User: What surface of the target does this nanobody cover? The target is a clostridial mRNA interferase: MYKKRPYKVRQGEIYYVDFPESRGSVQKGIRPVIIIQNNRLNRNSTTFVCALITSQIKRLDLHEHVLLPEMKGLPKRSMVMAEQQATVALEQLIDYRGRVDWEIFKKINSAVRICEKTKKEQY

The starting binder, numbered sequentially along its chain: DVQLVESGGGLVQAGGSLGLSCAASGTLSKYYTMGWYRQAPGKQREMVATSISDDRLFYADSAKGRFTISRDNAKNTVYLQMNSLKPEDTAVYYCNYIEINDEEVKRKYWGQGTQVTVSS

Backbone model:
């Protein structure tokens, strides 16, 4: 009888994450996130860059917000907030809820890049 | 409410093995995570291994290759097989239960802990 191997976190996976309360923290409690860190980094890390997911659908006019398709793992209609990023540790990943397909991830990737873009005249 | 019963701790010589078990009972969620944490004297509690939904297993670096977590969902029981034990593994080992019930609601429970002592 063989045992299951340790799982490696992959880009585009959705997890519930336990965010500890801390002074000045805007992230508290258990929240769903999507892993945006690439798989080369995921192989070699115990920490993961992610973007928050919310069922409070607001400001879909913003390009950094990406509406998710209906998913079994998320009971309410949800959106990714690419401007709301965090780095989480492996022990904070407490429940797996699915992985977006490539077409949806491309939109999320574009939203993350929008959060980083600037022009010299705006700098 | 959820109750956790840990067992399997004790005294073992370095290089030896121990198996821990933790059974959850009471009003259990459909979806929950169980895992093992440990706390040595004067140190913070740290994750050892967790078993989350869809059979995803995560290990702390200190446990990889030596410890194996497994889960029997029919019995709501999680196990930790610890091999090649070192004196540094001496700690109180705690079972943890976390449930997510719809849309970010959570409950957390801890077991009473079981002592593992590894002598040189």
């Amino acid at each position: 009888m063989y045992k299951k191997r340790p799982y490696k976190v992959r880009q585009g996976e959705i997890y519930y994450v336990d965010f500890p309360e801390s002074r000045g923290s805007v992230q508290k409690g258990i929240r769903p996130v999507i892993i945006i860190q690439n798989n080369r980094l995921n192989r070699n890390s115990t920490t993961f860059v992610c973007a928050l997911i919310t069922s409070q659908i607001k400001r879909l006019d913003l390009h950094e917000h990406v509406l998710l398709p209906e998913m079994k793992g998320l009971p309410k209609r949800s959106m990714v907030m690419a401007e709301q990023q965090a780095t989480v540790a492996l022990e904070q990943l407490i429940d797996y809820r699915g992985r977006v397909d490539w077409e949806i991830f491309k939109k999320i990737n574009s939203a993350v890049r929008i959060c980083e873009k600037t022009k010299k005249e705006q700098y | 409410d959820v109750q956790l019963v840990e067992s399997g701790g004790g005294l073992v010589q370095a290089g030896g093995s121990l198996g821990l078990s933790c059974a959850a009972s009471g009003t259990l969620s459909k979806y929950y995570t169980m895992g093992w944490y440990r706390q040595a004297p004067g140190k913070q509690r740290e994750m050892v291994a967790t078993s989350i939904s869809d059979d995803r297993l995560f290990y702390a670096d200190s446990a990889k290759g030596r410890f194996t977590i497994s889960r029997d969902n029919a019995k709501n029981t999680v196990y930790l097989q610890m091999n090649s034990l070192k004196p540094e593994d001496t700690a109180v080992y705690y079972c943890n239960y976390i449930e997510i019930n719809d849309e970010e609601v959570k409950r957390k429970y801890w077991g009473q802990g079981t002592q593992v002592t590894v002598s040189s």

Advisor: It covers exposed strands bearing target Tyr15, Tyr16, Ile94 and Tyr96, with acidic Glu13, Asp18 and Asp95 among them. Everything here is computational: structures and outcomes alike come from prediction, not experiment.

User: The first step puts glutamate in place of Tyr31, a CDR1 residue with no steady contact. What is the predicted effect?

Advisor: Unfavourable: predicted binding suffers, and no reliable pose emerges. The contacts don't explain why.

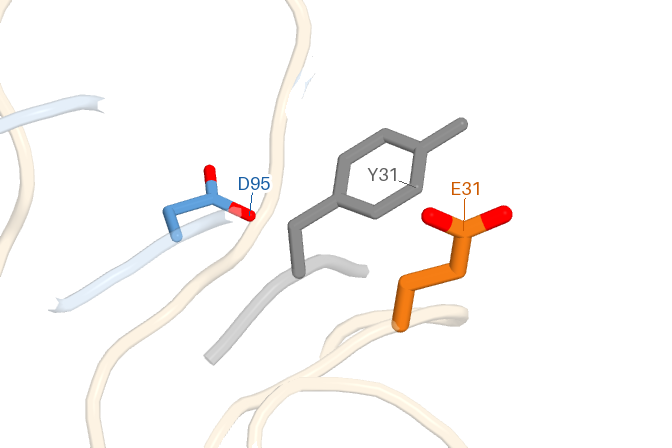
Glutamate in place of Tyr31 near target Asp95, with the old side chain gray, the new orange and the target blue. In every panel, a dashed line is a polar contact in that particular model; a bond that most other predictions lack is treated as absent in the text.

User: Thr33 in CDR1 hydrogen-bonds to the backbone of target Ile94. With valine there, is predicted binding preserved, improved or reduced?

Advisor: Greatly reduced, with no dependable pose. Valine has threonine's shape without its hydroxyl, so that hydrogen bond probably matters.

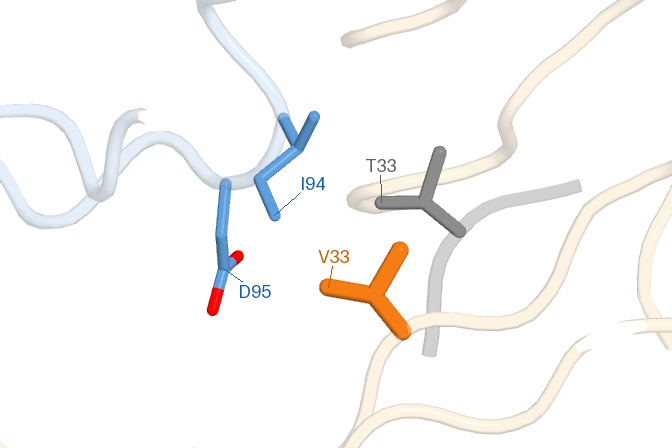
Valine in place of Thr33, beside target Ile94 and Asp95.

User: CDR2's Ile52 touches target Tyr15, Ile94 and Asp95; in CDR3, Ile98 touches target Ile94 and Lys108 pairs with target Asp18. Do methionine, valine and arginine, respectively, strengthen the modelled hold?

Advisor: Yes, greatly, making this the incumbent, the design that further steps build on. Met52 also reaches target Leu93 and Tyr96, while Val98 and Arg108 keep their partners. Flexible methionine may fill the patch better, but no replacement is isolated.

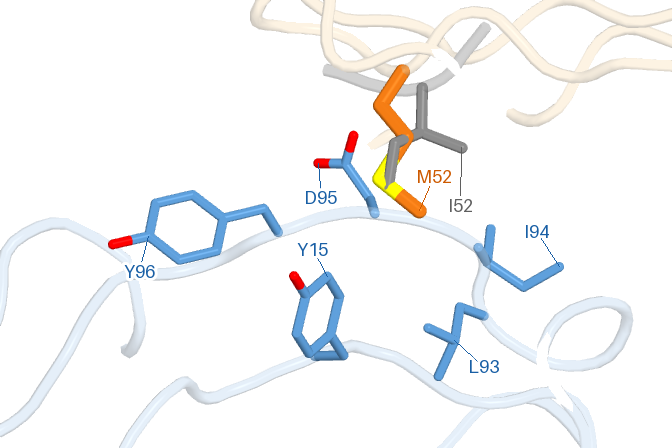
Methionine in place of Ile52, among target Tyr15, Leu93, Ile94, Asp95 and Tyr96.

User: CDR2's Arg56 hydrogen-bonds to target Tyr7, lies against Tyr96 and salt-bridges Glu13. Characterise alanine in its place.

Advisor: Very unfavourable: predicted binding collapses, leaving the pose uncertain. Alanine is presumably too short to reach those partners.

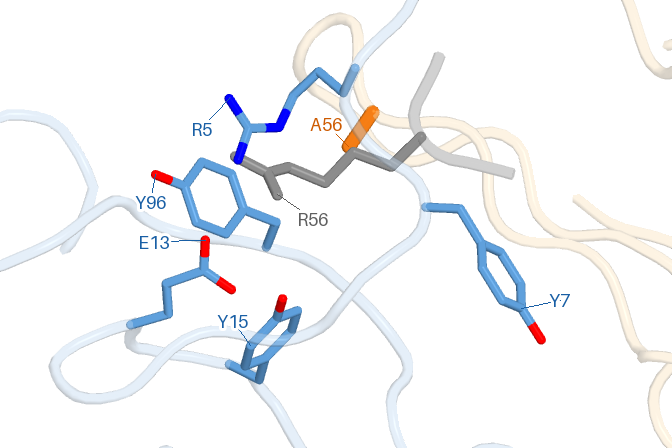
Alanine in place of Arg56, near target Tyr7, Glu13 and Tyr96.

User: Met52 and Val98, both against target Ile94, revert to isoleucine. Glycine replaces Ile100, against target Asp95, and leucine replaces Lys106, against target Tyr16 and Ile30. How does binding fare?

Advisor: Predicted binding is sharply reduced, without a settled pose. The start tolerates both isoleucines, so suspicion falls on the other replacements; glycine may loosen CDR3.

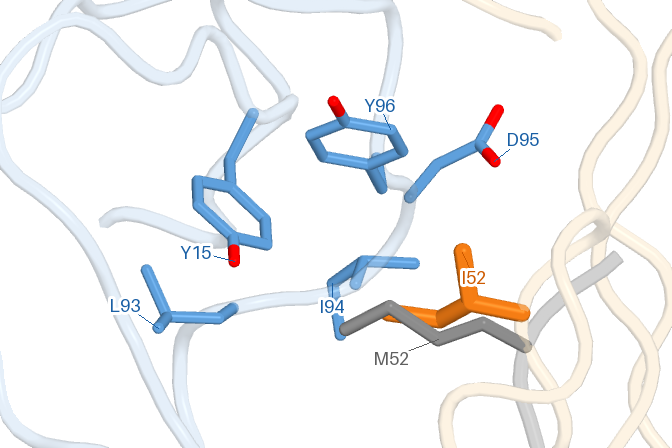
Isoleucine in place of Met52, among target Tyr15, Leu93, Ile94 and Tyr96.

User: Take lysine in place of Arg56, tyrosine in place of Leu57, alanine in place of Glu104 and proline in place of Arg108. Leu57 touches target Lys4 and Tyr7, Glu104 grazes the target, and the arginines pair with target Glu13 and Asp18. A stronger hold?

Advisor: No, predicted binding is far weaker, and the pose is unresolved. Losing both arginines could explain it, though blame can't be apportioned.

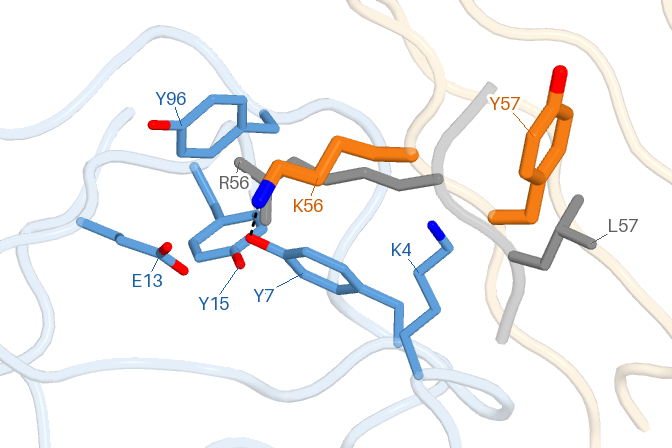
Lysine in place of Arg56 and tyrosine in place of Leu57, near target Lys4, Tyr7 and Glu13.

User: What is the effect of methionine alone in place of Arg56, against those target tyrosines and Glu13?

Advisor: Very unfavourable for predicted binding, with no trustworthy pose. Length is apparently insufficient without arginine's flat, charged, hydrogen-bonding tip.

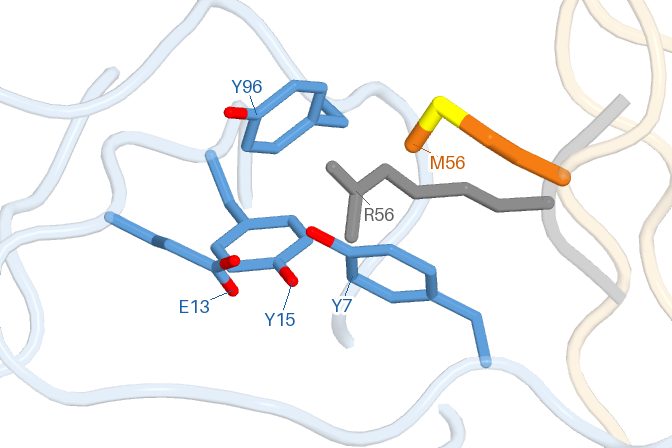
Methionine in place of Arg56, near target Tyr7, Glu13 and Tyr96.

User: Thr33 now hydrogen-bonds to both target Ile94 and Asp95. Is binding preserved, improved or reduced with isoleucine there?

Advisor: Much reduced in the prediction, and the binder can't be placed reliably. Like valine, isoleucine lacks the hydroxyl this site seems to need.

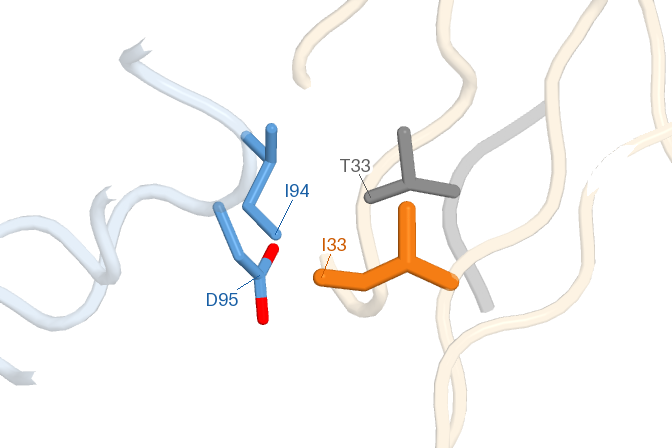
Isoleucine in place of Thr33, beside target Ile94 and Asp95.

User: Does lysine in place of Ile100, which rests on target Asp95, strengthen the hold?

Advisor: No, modelled binding gets much weaker. Lysine only brushes target Asp95 and Arg97, and binder Ser53 loses its backbone bond to Asp95. Lost packing and repulsion from Arg97 are plausible causes.

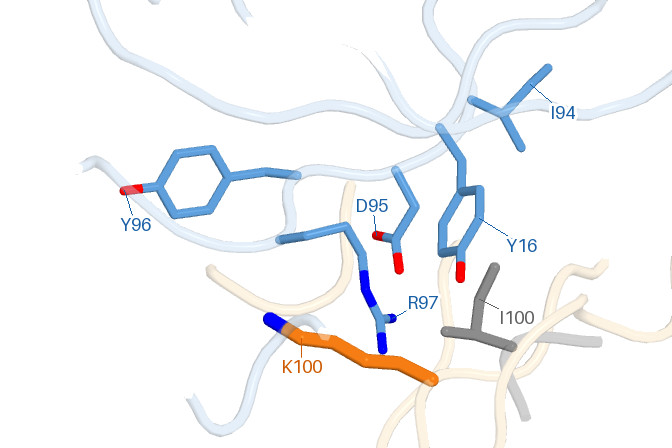
Lysine in place of Ile100, near target Asp95 and Arg97.

User: Phe58 nestles among target Tyr7, Val9, Tyr15, Leu90 and Leu93. Characterise isoleucine in its place.

Advisor: Favourable: predicted binding improves, and this becomes the incumbent. Ile58 keeps only target Leu90, and Arg56 loses its salt bridge, while Thr33 gains packing on target Ile94 and Val98 on target Ile30. The binder may seat differently, but contacts don't clearly explain the gain.

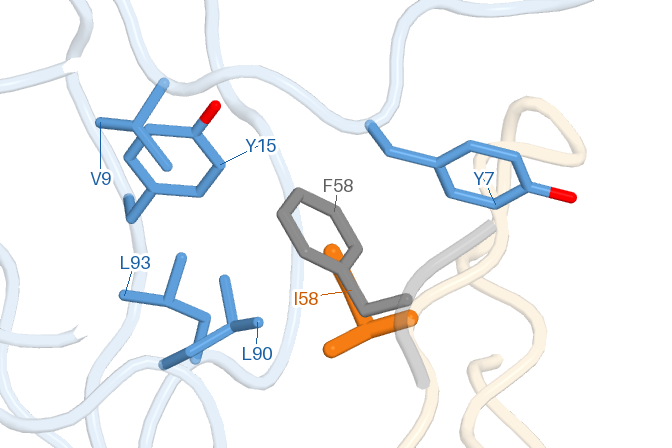
Isoleucine in place of Phe58, among target Tyr7, Val9, Tyr15, Leu90 and Leu93.

User: Glutamate and glycine replace Tyr31 and Asp55, neither in steady contact. Phenylalanine replaces Ile100, against target Tyr16 and Asp95, and proline replaces Lys106, against target Tyr16 and Ile30. How does binding fare?

Advisor: Predicted binding is improved, and the incumbent takes all four. Glu31 salt-bridges target Arg97, which Phe100 also reaches; Pro106 keeps lysine's partners and Gly55 stays free. Arg56 regains its bridge, and Glu104 gains one to target Arg31. Glu31 hurt the starting design, so its value may depend on context, or the others may carry it.

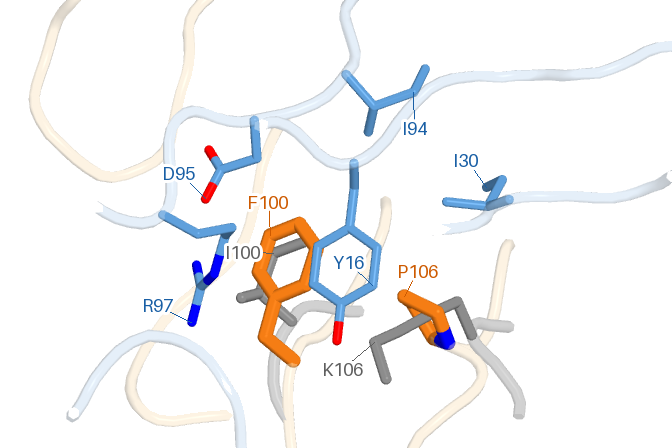
Phenylalanine in place of Ile100 and proline in place of Lys106, near target Tyr16, Ile30 and Arg97.

User: This step puts serine in place of Asp54, arginine in place of Ile58, aspartate in place of Glu104 and isoleucine in place of Val105. Ile58 touches target Tyr7 and Leu90, Glu104 bonds to target Tyr16, Arg31 and Ser55, and the others make glancing contact. A stronger hold?

Advisor: No, predicted binding gets weaker. Arg58 gains hydrogen bonds to target Lys8 and Tyr15, but Asp104 retains only a bond to target Ser55. Its shorter reach may be the cost.

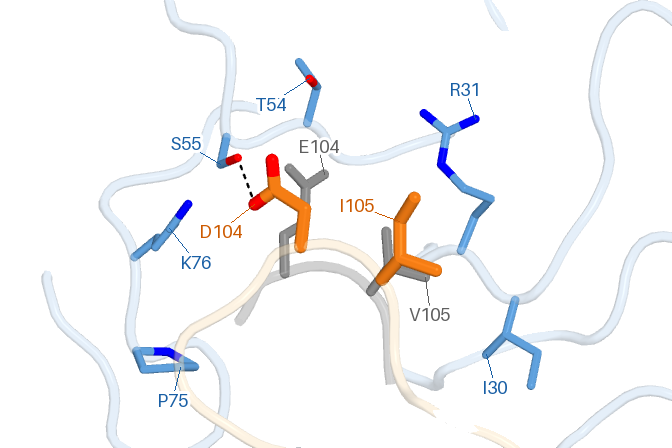
Aspartate in place of Glu104 and isoleucine in place of Val105, near target Arg31 and Ser55.

User: Characterise threonine in place of Ser53, leucine in place of Glu103 and methionine in place of Pro106. Ser53 bonds to target Asp95, Glu103 skims target Tyr16, and Pro106 meets target Tyr16 and Ile30.

Advisor: Unfavourable: predicted binding suffers. Thr53 and Met106 keep their partners, and Leu103 adds packing around target Tyr16 and Pro32. However, Thr33 loses its hydrogen bonds and Glu104 its salt bridge, which probably outweighs that.

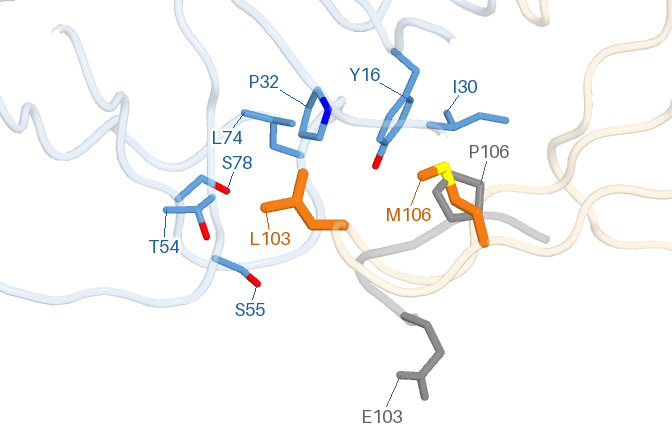
Leucine in place of Glu103 and methionine in place of Pro106, near target Tyr16, Ile30 and Pro32, with the old binder overlaid on the new pose.

User: Met52 spans target Tyr15 and Leu93 through Tyr96. Is binding preserved, improved or reduced with phenylalanine there?

Advisor: Preserved in the prediction, so Met52 stays. The ring adds target Tyr7, while Arg56 loses its salt bridge. The site appears to accept either large hydrophobic residue.

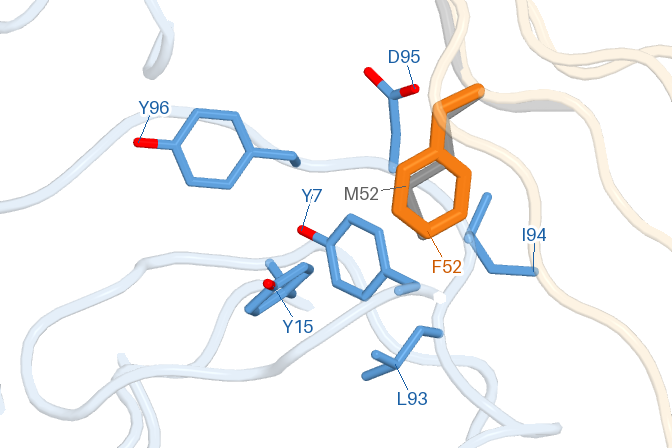
Phenylalanine in place of Met52, among target Tyr7, Tyr15, Ile94 and Tyr96.

User: Take arginine in place of Thr33, leucine in place of Arg56, glutamine in place of Phe100 and isoleucine in place of Pro106. The originals engage target Ile94, Tyr7, Arg97 and Ile30, respectively. A stronger hold?

Advisor: No, predicted binding is far weaker, and the pose changes. Arg33 and Gln100 move to target Ile30, Leu56 lands by target Tyr16, Pro75 and Arg97, and Ile106 loses contact. Removing Thr33 and Arg56 together probably unseats the binder.

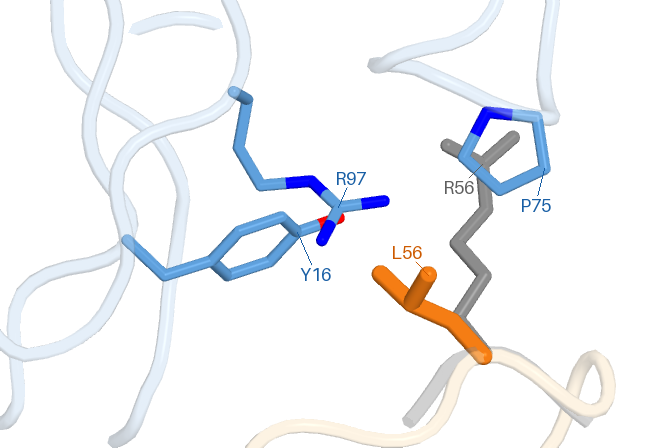
Leucine in place of Arg56, near target Tyr16, Pro75 and Arg97, with the old binder overlaid on the new pose.

User: What is the effect of serine in place of Thr33, which bonds to target Ile94 and Asp95?

Advisor: Neutral: predicted binding is about the same, and Thr33 stays. Serine keeps the bond to Ile94's backbone, though not to Asp95, suggesting the former matters more.

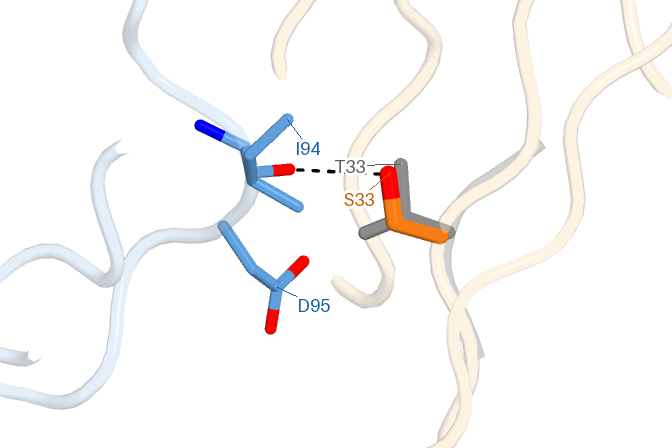
Serine in place of Thr33, beside target Ile94 and Asp95.

User: Asparagine replaces Ser53, bonded to target Asp95, and isoleucine replaces Phe100, against target Tyr16, Asp95 and Arg97. Alanine replaces Asn101, skimming target Pro75, and aspartate replaces Pro106, against target Tyr16 and Ile30. How does binding fare?

Advisor: Predicted binding is greatly reduced. Asn53 keeps only its backbone bond, Ile100 loses target Arg97, and both Ile100 and Asp106 leave target Tyr16. Thinner packing is a likely contributor.

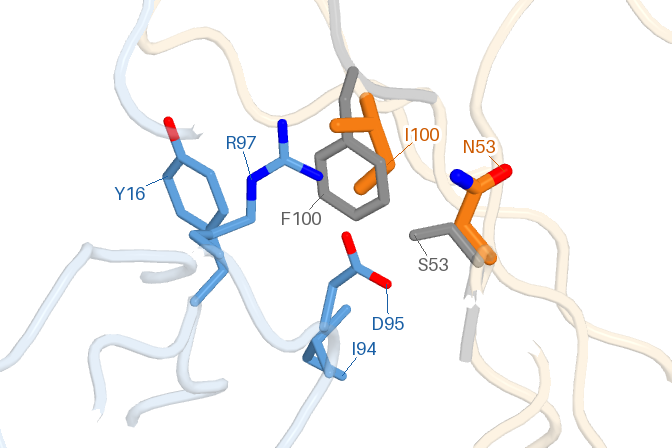
Isoleucine in place of Phe100 and asparagine in place of Ser53, near target Tyr16, Asp95 and Arg97.

User: Take phenylalanine in place of Asp54, threonine in place of Phe100, valine in place of Asn101 and glycine in place of Asp102. Phe100 covers target Tyr16, Asp95 and Arg97; the rest graze target Tyr96 or Pro75. A stronger hold?

Advisor: No, predicted binding is much weaker. Phe54 reaches target Tyr96 and Arg97, but Thr100 loses Arg97, Val101 and Gly102 disengage, and Glu104's salt bridge goes. CDR3 may be less well seated.

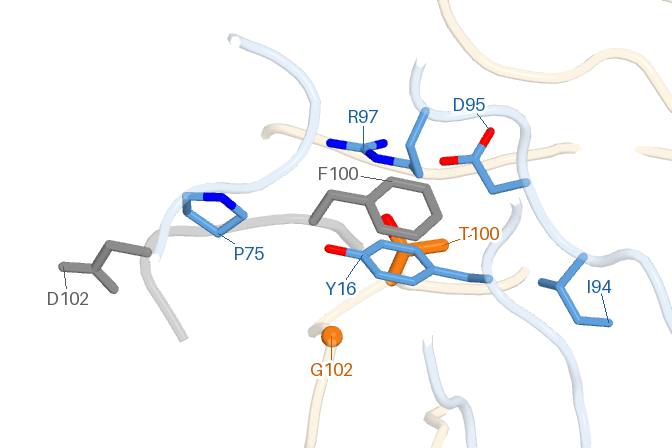
Threonine in place of Phe100 and glycine in place of Asp102, near target Tyr16, Pro75 and Arg97.

User: Which design comes out best?

Advisor: The incumbent from step eleven, predicted to bind far better than the start: DVQLVESGGGLVQAGGSLGLSCAASGTLSKEYTMGWYRQAPGKQREMVATSMSDGRLIYADSAKGRFTISRDNAKNTVYLQMNSLKPEDTAVYYCNYVEFNDEEVPRRYWGQGTQVTVSS

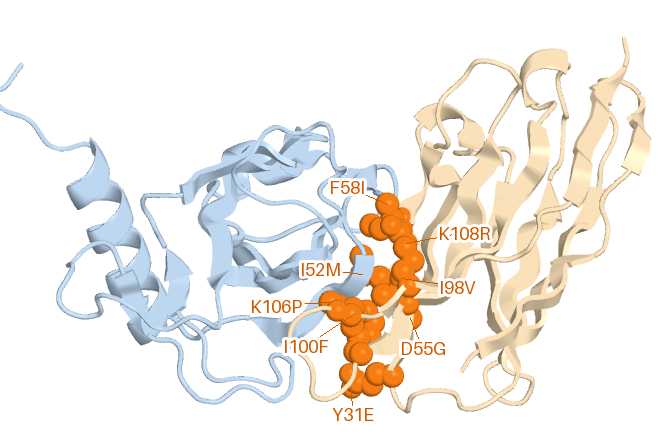
The final complex, with the target pale blue, the binder pale orange and side chains differing from the start as orange spheres.

User: What does this target want from a binder?

Advisor: The predictions favour a small hydroxyl residue at binder position 33 for the backbone of target Ile94, and arginine at 56 against target Tyr7 and Tyr96. Position 52 suits methionine or phenylalanine, and 58 prefers isoleucine to phenylalanine.

With less certainty, because the evidence comes from grouped replacements, they favour Ser53 bonding to target Asp95, Glu31 and Phe100 around target Arg97, Glu104 reaching target Arg31, Pro106 against target Tyr16 and Ile30, and Arg108 paired with target Asp18.

They argue against valine or isoleucine at 33, replacing Arg56, lysine at 100, and adding packing at the expense of established hydrogen bonds.